The target was the ribosomal silencing factor RsfS from a Deltaproteobacteria bacterium. Its binding site spread across several strands, a helical stretch and neighbouring loops, mixing hydrophobic side chains with charged ones.

Target sequence: MDSRERAFLIGQLAEEKKASKVTVLDLAGLTDIADFFVIADGASERQVRTIAETVELEMKNRGVRPVSVEGMDEGRWVIIDYGDVIAHVFLEPLRELYDLESLWIEAKRYNPEGENKI

The starting design was a 92-residue minibinder: DDDDEVVEEYAKALKRIFISFLREMDRLVKSSKDEDLTAEKIQKGWPVIYKYFKEFSKSKDSEDAEENLRELVKEFKEELKEVLEEFEEALQ

Structure prediction before any mutation:
């Protein structure tokens, strides 16, 4: 499974768990820390934790473990680093406040089904 | 191969500093009651991050890559620390 397939799988798992506005960012050529970000939000701290825990569990069942997990206990901003893909699950107001996506305006963006988002 | 390992190790360091900054920023955001200050301080961090990610990409292909990447990672950490310290001071 290459990094692109891993990113879209993570996005699909988040969407299945009712995460909102799931976005796959292609960072190839824009940074050296990862190939993709997957960004999503939940409506509550509990939902954020549930989304992130489900992603981690389902990836583990496929033999993929993260390098690190940050913020899981609080459910404000969970960061799951898979090496080549970094997943960000935000509490919805914090996603808007941080606007992490604006850091890479030129990045190609996709929904979890692979459709290009402008 | 040895050059590829050096670049990879410094990229991991860059990522560690980036993620650490995000965690520390959210800690300060969580404690802040001033929305305008909070938005201002968040927006000071992103240009620093973008600058250093771009500079890393250029420096990894340089003749003295190891030395250049080492200095870049050091400077990145220092500049992000200044962003966090300014935010923390403003909260006092």
């Amino acid at each position: 499974m290459d990094s692109r397939e891993r990113a879209f799988l993570i996005g699909q798992l988040a969407e299945e768990k009712k995460a909102s506005k799931v976005t796959v960012l292609d960072l190839a050529g824009l940074t050296d820390i990862a190939d993709f970000f997957v960004i999503a939000d939940g409506a509550s701290e509990r939902q954020v934790r549930t989304i992130a825990e489900t992603v981690e569990l389902e990836m583990k069942n496929r033999g993929v473990r993260p390098v690190s997990v940050e913020g899981m206990d609080e459910g404000r901003w969970v960061i799951i680093d898979y090496g080549d893909v970094i997943a960000h699950v935000f509490l919805e107001p914090l996603r808007e406040l941080y606007d992490l996506e604006s850091l890479w305006i030129e990045a190609k963006r996709y929904n979890p089904e692979g459709e290009n988002k402008i | 191969d040895d050059d590829d390992e050096v670049v990879e190790e410094y990229a991991k360091a860059l990522k560690r500093i980036f993620i650490s900054f995000l965690r520390e920023m959210d800690r300060l955001v969580k404690s802040s009651k001033d929305e305008d200050l909070t938005a201002e301080k968040i927006q000071k961090g992103w240009p620093v991050i973008y600058k250093y990610f771009k500079e890393f990409s250029k420096s990894k292909d340089s003749e003295d890559a190891e030395e250049n990447l080492r200095e870049l990672v050091k400077e990145f950490k220092e500049e992000l620390k200044e962003v966090l310290e300014e935010f923390e001071e403003a909260l006092q």

The binder's first helix ran from the target's D32–I33 loop across the strand residues W77, I79 and D81. Its second helix lay against target L97, Y98 and L103 and returned to the same loop. Each mutant was made from, and compared with, the best design so far, called the parent sequence. All structures and binding effects described here came from computation, not measurement.

The first mutant took on D26→I and Y50→H, and its engagement with the target was predicted to be impaired. In the first helix, D26 had formed a salt bridge with target R76 and hydrogen bonds with Y98; isoleucine gave these up and leaned on target W77 and I79. In the second helix, H50 kept the tyrosine's hydrogen bond to target E106 but lost its contact with L103. Either loss could have been responsible.

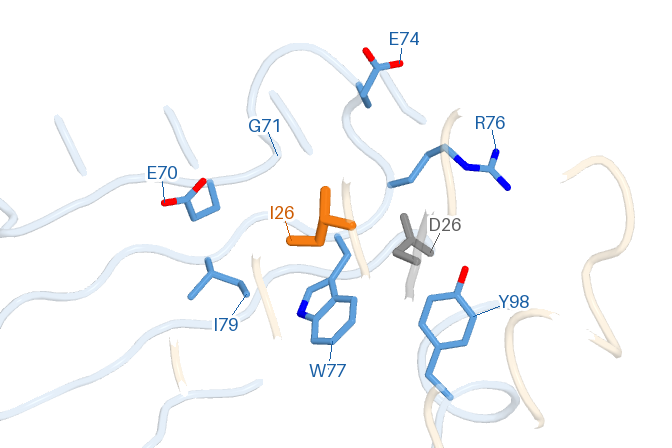
D26→I near target R76, W77, I79 and Y98, with the old side chain gray, the new one orange and target residues blue. The close-ups each come from a single predicted structure, whose polar contacts are dashed; a bond that most other predictions lack is treated as absent in the text.

Carrying F18→W, the modelled complex appeared far less stable than that of the parent sequence. This first-helix phenylalanine had rested against target I33 and F37. Tryptophan kept both and also reached H88, so the contacts did not explain the drop, though the larger ring may have fitted awkwardly.

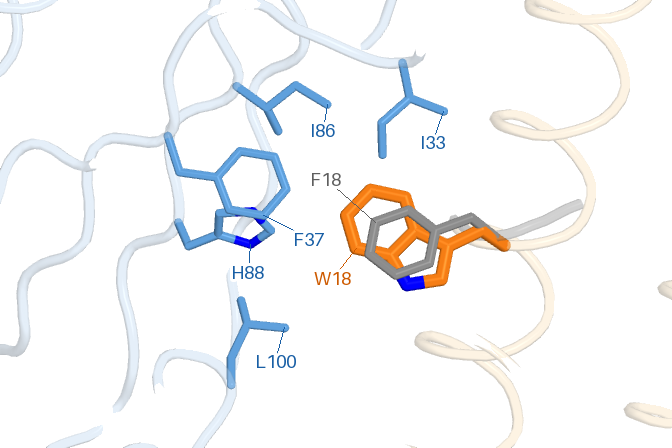
F18→W beside target I33, F37 and H88.

K15→Y pushed predicted binding sharply downward. The first-helix lysine had formed a salt bridge with target D81, hydrogen-bonded to the backbone of I33 and G83, and lain against I33 and I86. Tyrosine traded the polar links for a hydrogen bond to target H88 and contacts with F37 and W104. The binder shifted, and its L14 and F18 came away from target I33, suggesting that lysine had helped to position the helix.

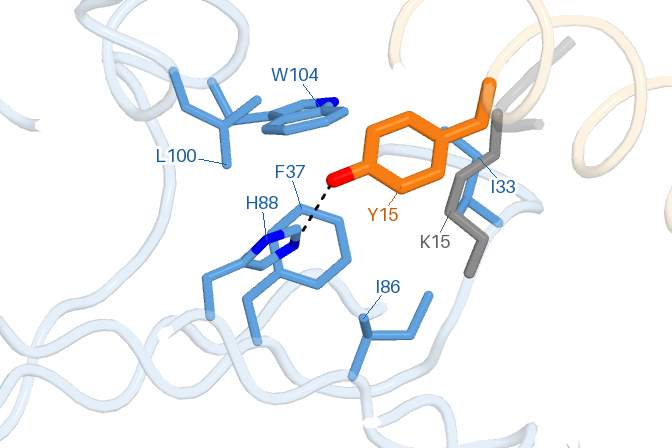
K15→Y among target I33, F37, I86, H88 and W104, with the old binder laid onto the new pose.

Against the parent sequence, the I42→W mutant lost heavily on computed affinity. I42, in the second helix, had nestled against target L97 and Y98. Tryptophan touched W77 and Y98 instead, while the binder's W46 lost its packing against Y98 and D26 lost a backbone hydrogen bond with it. The bulky ring probably disturbed its neighbours.

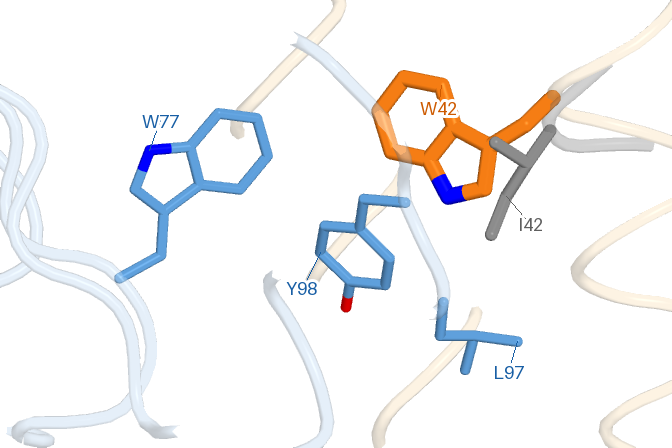
I42→W beside target W77, L97 and Y98.

With K15→M and F53→S installed, the design was predicted to be a far inferior binder. Methionine still touched target I33 and I86, but could supply neither the salt bridge to D81 nor the backbone hydrogen bonds. In the second helix, serine scarcely reached target T31, I33 and W104, which F53 had covered. Polar and hydrophobic contacts went together, so their costs could not be separated.

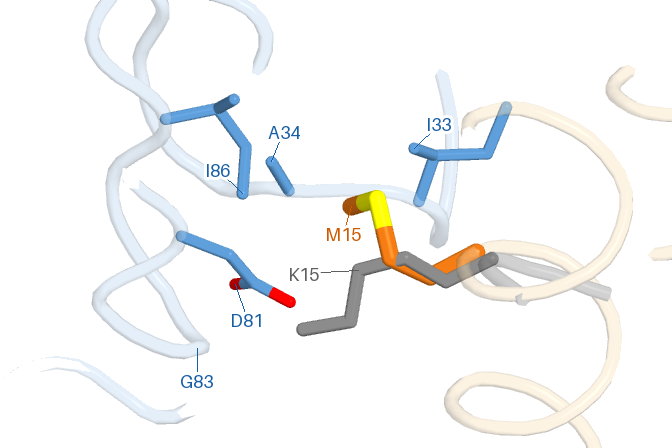
K15→M near target I33, D81, G83 and I86.

Adding I42→Y and I49→W was expected to make binding much weaker. In the parent's second helix, I42 had met target L97 and Y98, while I49 only grazed L103. The mutant could not be placed reliably on the target, leaving its contacts unknown. Crowding by the large aromatic rings was one plausible cause.

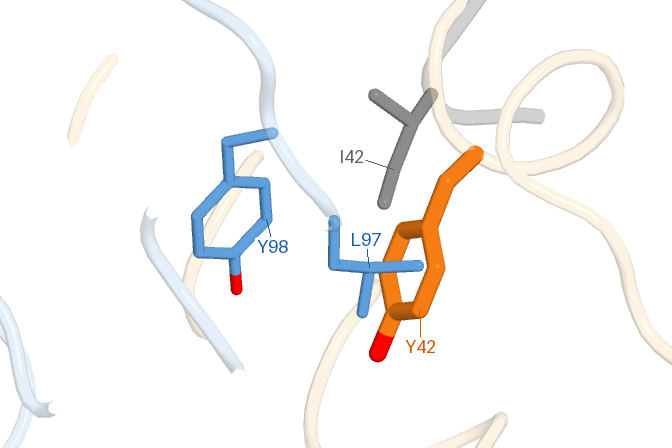
I42→Y with target L97 and Y98.

When the binder took on I19→R and M25→V, its predicted engagement was severely impaired. Both first-helix residues had made only glancing contact, I19 with target E70, I79 and D81, and M25 with Y98. An arginine near acidic groups might have looked attractive, but no dependable bound arrangement emerged, and so there were no new contacts to explain the result.

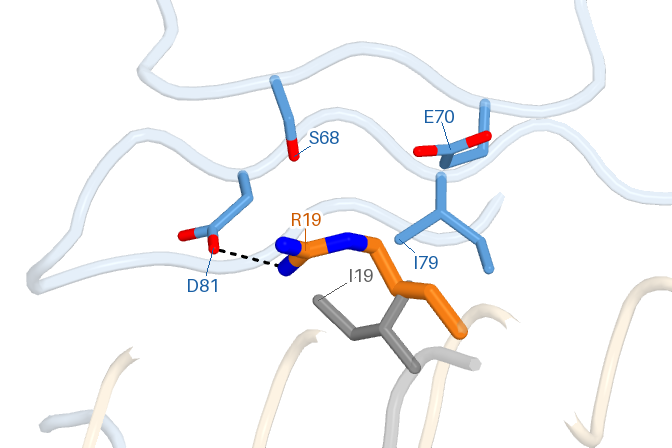
I19→R with target S68, E70, I79 and D81.

With F53→V and K60→T in the second helix, the computed complex appeared less stable than the parent's. Valine retained the contacts with target T31 and I33 but fell short of W104. Threonine made no lasting contact, whereas K60 had lain against target D32 and formed a salt bridge with it. Shorter reach, lost charge or both probably mattered.

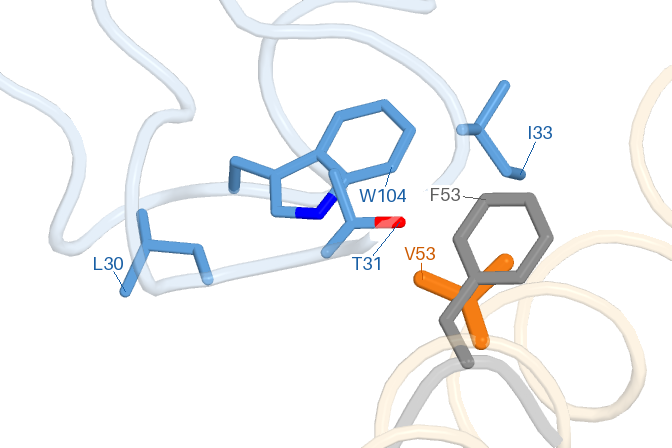
F53→V beside target L30, T31, I33 and W104.

F18→L drove predicted binding steeply downward. The phenylalanine had sat against target I33 and F37, but with leucine the binder had no well-defined position. Taken with the tryptophan mutant, this suggested that hydrophobicity alone was insufficient here, and that the site suited a flat ring of about phenylalanine's size.

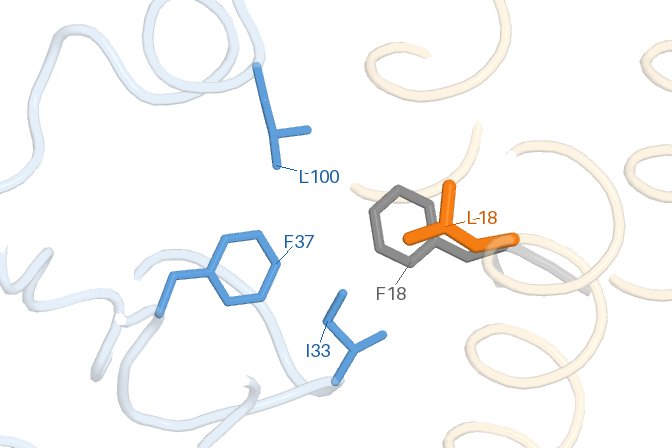
F18→L with target I33, F37 and L100.

The mutant combining K15→Q and K30→D lost to the parent sequence on predicted affinity by a wide margin. These first-helix lysines had formed salt bridges with target D81 and E74, respectively. The mutant's placement was too uncertain to read, but glutamine removed one positive charge and aspartate reversed the other, which presumably matched those acidic residues poorly.

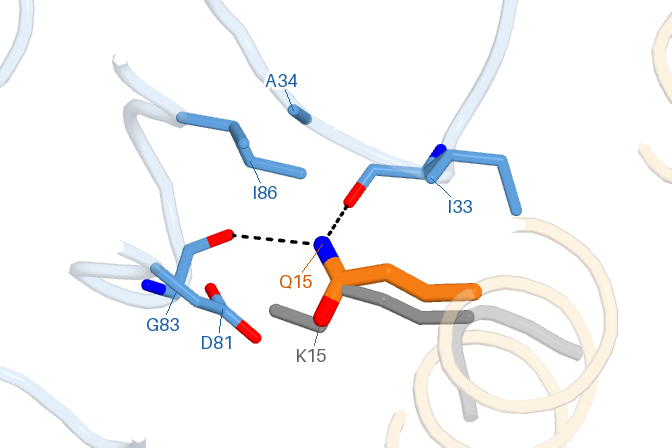
K15→Q with target I33, D81, G83 and I86.

With Y50→M installed, the design was modelled as a superior binder. Tyrosine had touched target L103 and hydrogen-bonded to E106; methionine dropped that bond and settled against both L103 and W104. A flexible, nonpolar chain apparently suited this hydrophobic patch, even though binder K15 lost its hydrogen bond to the target's I33 backbone and binder F53 left T31. Y50→M was carried forward into the new parent sequence.

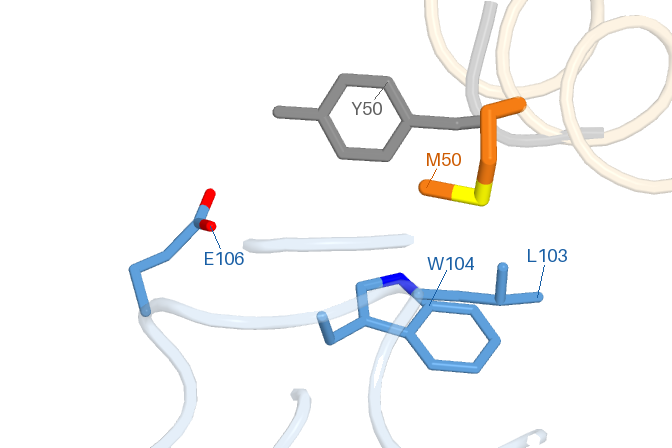
Y50→M beside target L103, W104 and E106.

Adding I42→V and W46→H to this parent was expected to weaken binding. Valine maintained the contacts with target L97 and Y98. One turn along the second helix, histidine preserved the tryptophan's hydrogen bond to the target's Y98 backbone and its contact with L103, but no longer packed against Y98 or L100. Binder M50 also slipped off target W104. The contacts pointed toward the smaller ring, although this mutant alone could not settle the cause.

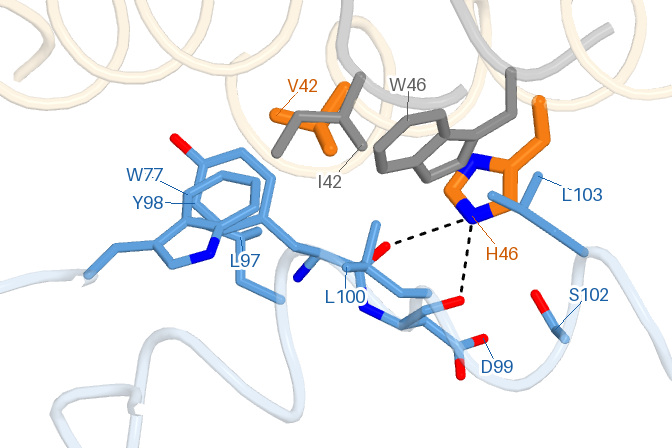
W46→H and I42→V near target L97, Y98, L100 and L103.

Once the binder took on F56→H, its computed engagement was greatly impaired. This second-helix phenylalanine had leaned on target D32, and histidine did the same while adding a hydrogen bond. Elsewhere, however, binder L14, I19 and R23 lost their packing against target I33, I79 and E70, respectively. The new bond may have come at the price of a poorer fit along the first helix.

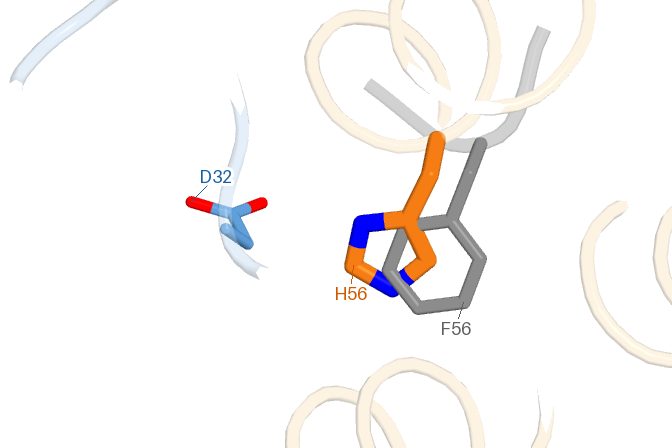
F56→H beside target D32.

Carrying E8→R, the modelled complex appeared about as stable as the parent's. Neither glutamate nor arginine made persistent contact with the target from this spot early in the first helix, which probably explained why even a charge reversal mattered so little. The mutation was not kept.

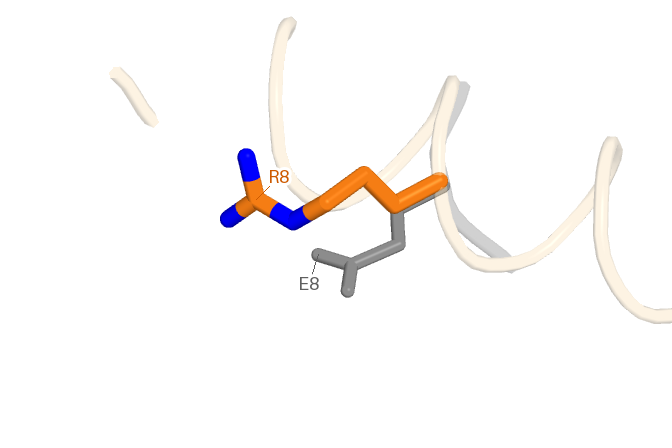
E8→R, with no target residue close enough to be drawn.

Together, R23→M and K30→A pushed predicted binding upward. In the parent's first helix, R23 had touched target E70, formed a salt bridge with E74 and hydrogen-bonded to the W77 backbone. Methionine instead lay across E70, W77 and I79. Alanine gave up the salt bridge from K30 to target E74 but still touched R76, and binder D26 no longer sat close to the like-charged E74. Better hydrophobic coverage and less repulsion may have outweighed the lost salt bridges, though neither mutation was tested alone. Both joined the parent sequence.

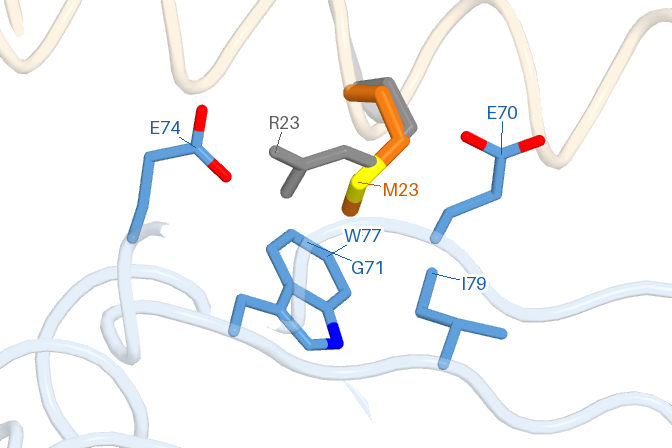
R23→M near target E70, E74, W77 and I79.

Against this new parent sequence, the I42→V mutant roughly tied on predicted affinity. Valine touched target L97 and Y98 as isoleucine had, and binder M25 gained contact with Y98. The mutation was not retained, but its tolerance suggested that W46→H had been the costly half of the earlier pair.

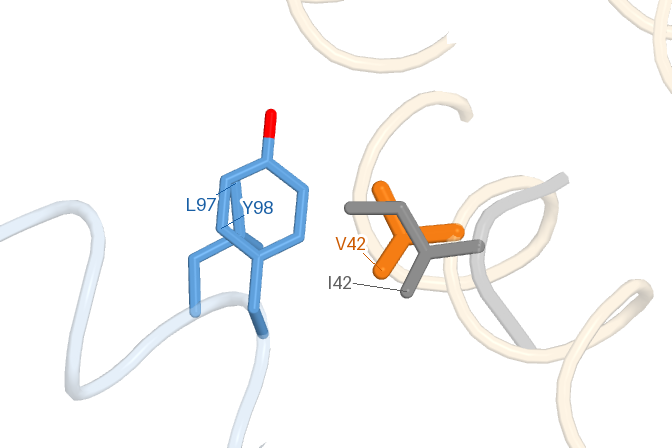
I42→V beside target L97 and Y98.

With A30→Y and K60→L in place, the design was predicted to be a much poorer binder. A30 had touched target R76 at one end of the interface, and K60 had paired with target D32 at the other. No trustworthy bound structure was obtained. Leucine could not have kept the salt bridge, and tyrosine may have been too bulky, but the share of each remained unknown.

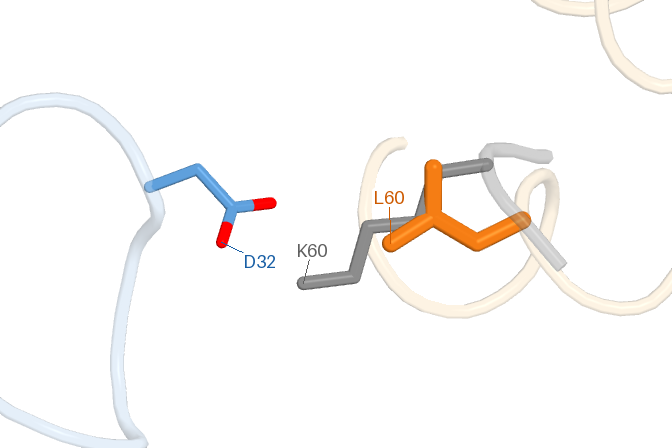
K60→L with target D32.

Adding L22→A and I42→V was expected to make little difference to binding. In the first helix, alanine kept the leucine's contact with target W77 but lost I79, while valine again met L97 and Y98. Binder I19, M25 and D26 gained packing against target E70, Y98 and R76, respectively, perhaps compensating for the smaller side chains. The parent sequence stayed as it was.

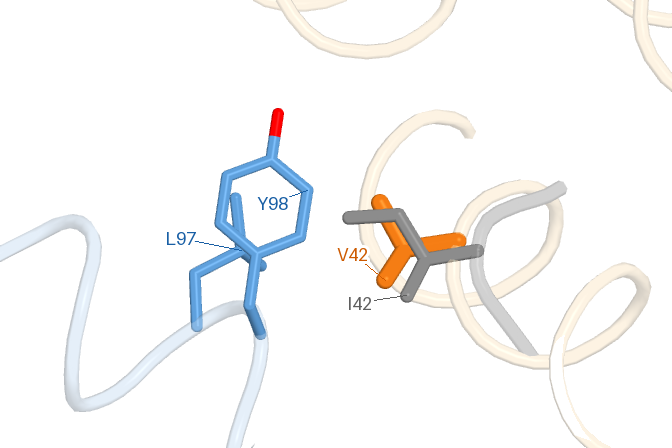
I42→V in the double mutant, beside target L97 and Y98.

When the binder took on F18→Y and A39→K, its predicted engagement was essentially preserved. Tyrosine rested on target I33 just as phenylalanine did in this parent, consistent with a preference for a six-membered aromatic ring. In the second helix, lysine reached target L97 where alanine had made no stable contact, but the pair brought no clear gain and was not kept.

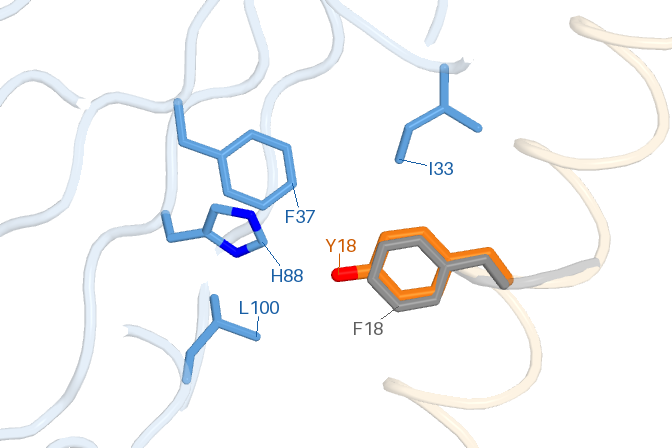
F18→Y near target I33, F37, H88 and L100.

The best design overall therefore carried R23→M, K30→A and Y50→M. It was predicted to bind far better than the starting design, and its interface was modelled with confidence.

Final sequence: DDDDEVVEEYAKALKRIFISFLMEMDRLVASSKDEDLTAEKIQKGWPVIMKYFKEFSKSKDSEDAEENLRELVKEFKEELKEVLEEFEEALQ

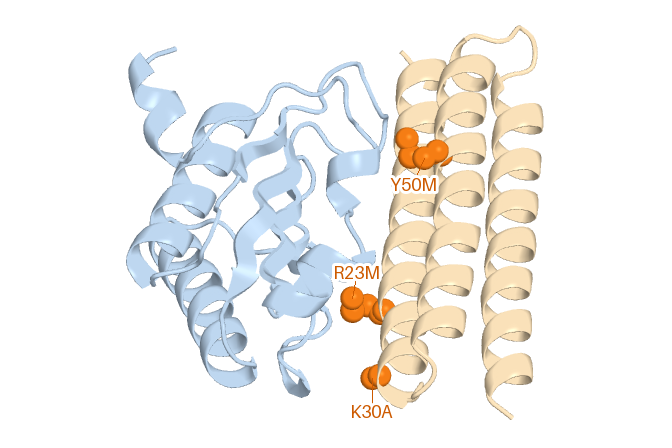
The final complex, with the target pale blue, the binder pale orange and the side chains changed by R23→M, K30→A and Y50→M as orange spheres.

Overall, the predictions favored a hydrophobic binding face held by a few well-placed charges. On the binder's first helix, that meant lysine at 15 for target D81 and the nearby backbone, and a phenylalanine-sized aromatic ring at 18 against target I33. Methionine at 23, over target W77 and I79, was favored together with alanine at 30. On the second helix, the predictions favored a compact branched residue at 42 against target L97 and Y98, methionine at 50 against L103 and W104, and phenylalanine at 56 beside D32. Paired mutations supported, less directly, keeping binder D26 for target R76 and Y98, the broad rings of binder W46 and F53 for the hydrophobic surface, and binder K60 for target D32.

Binder positions 8, 22 and 39 tolerated the substitutions tried. The changes to avoid, by these predictions, were removing the charge at 15, placing leucine or tryptophan at 18, putting a large aromatic ring at 42, and shrinking the rings at 46, 53 or 56. An extra contact or hydrogen bond was no guarantee of better predicted binding, especially when packing elsewhere gave way.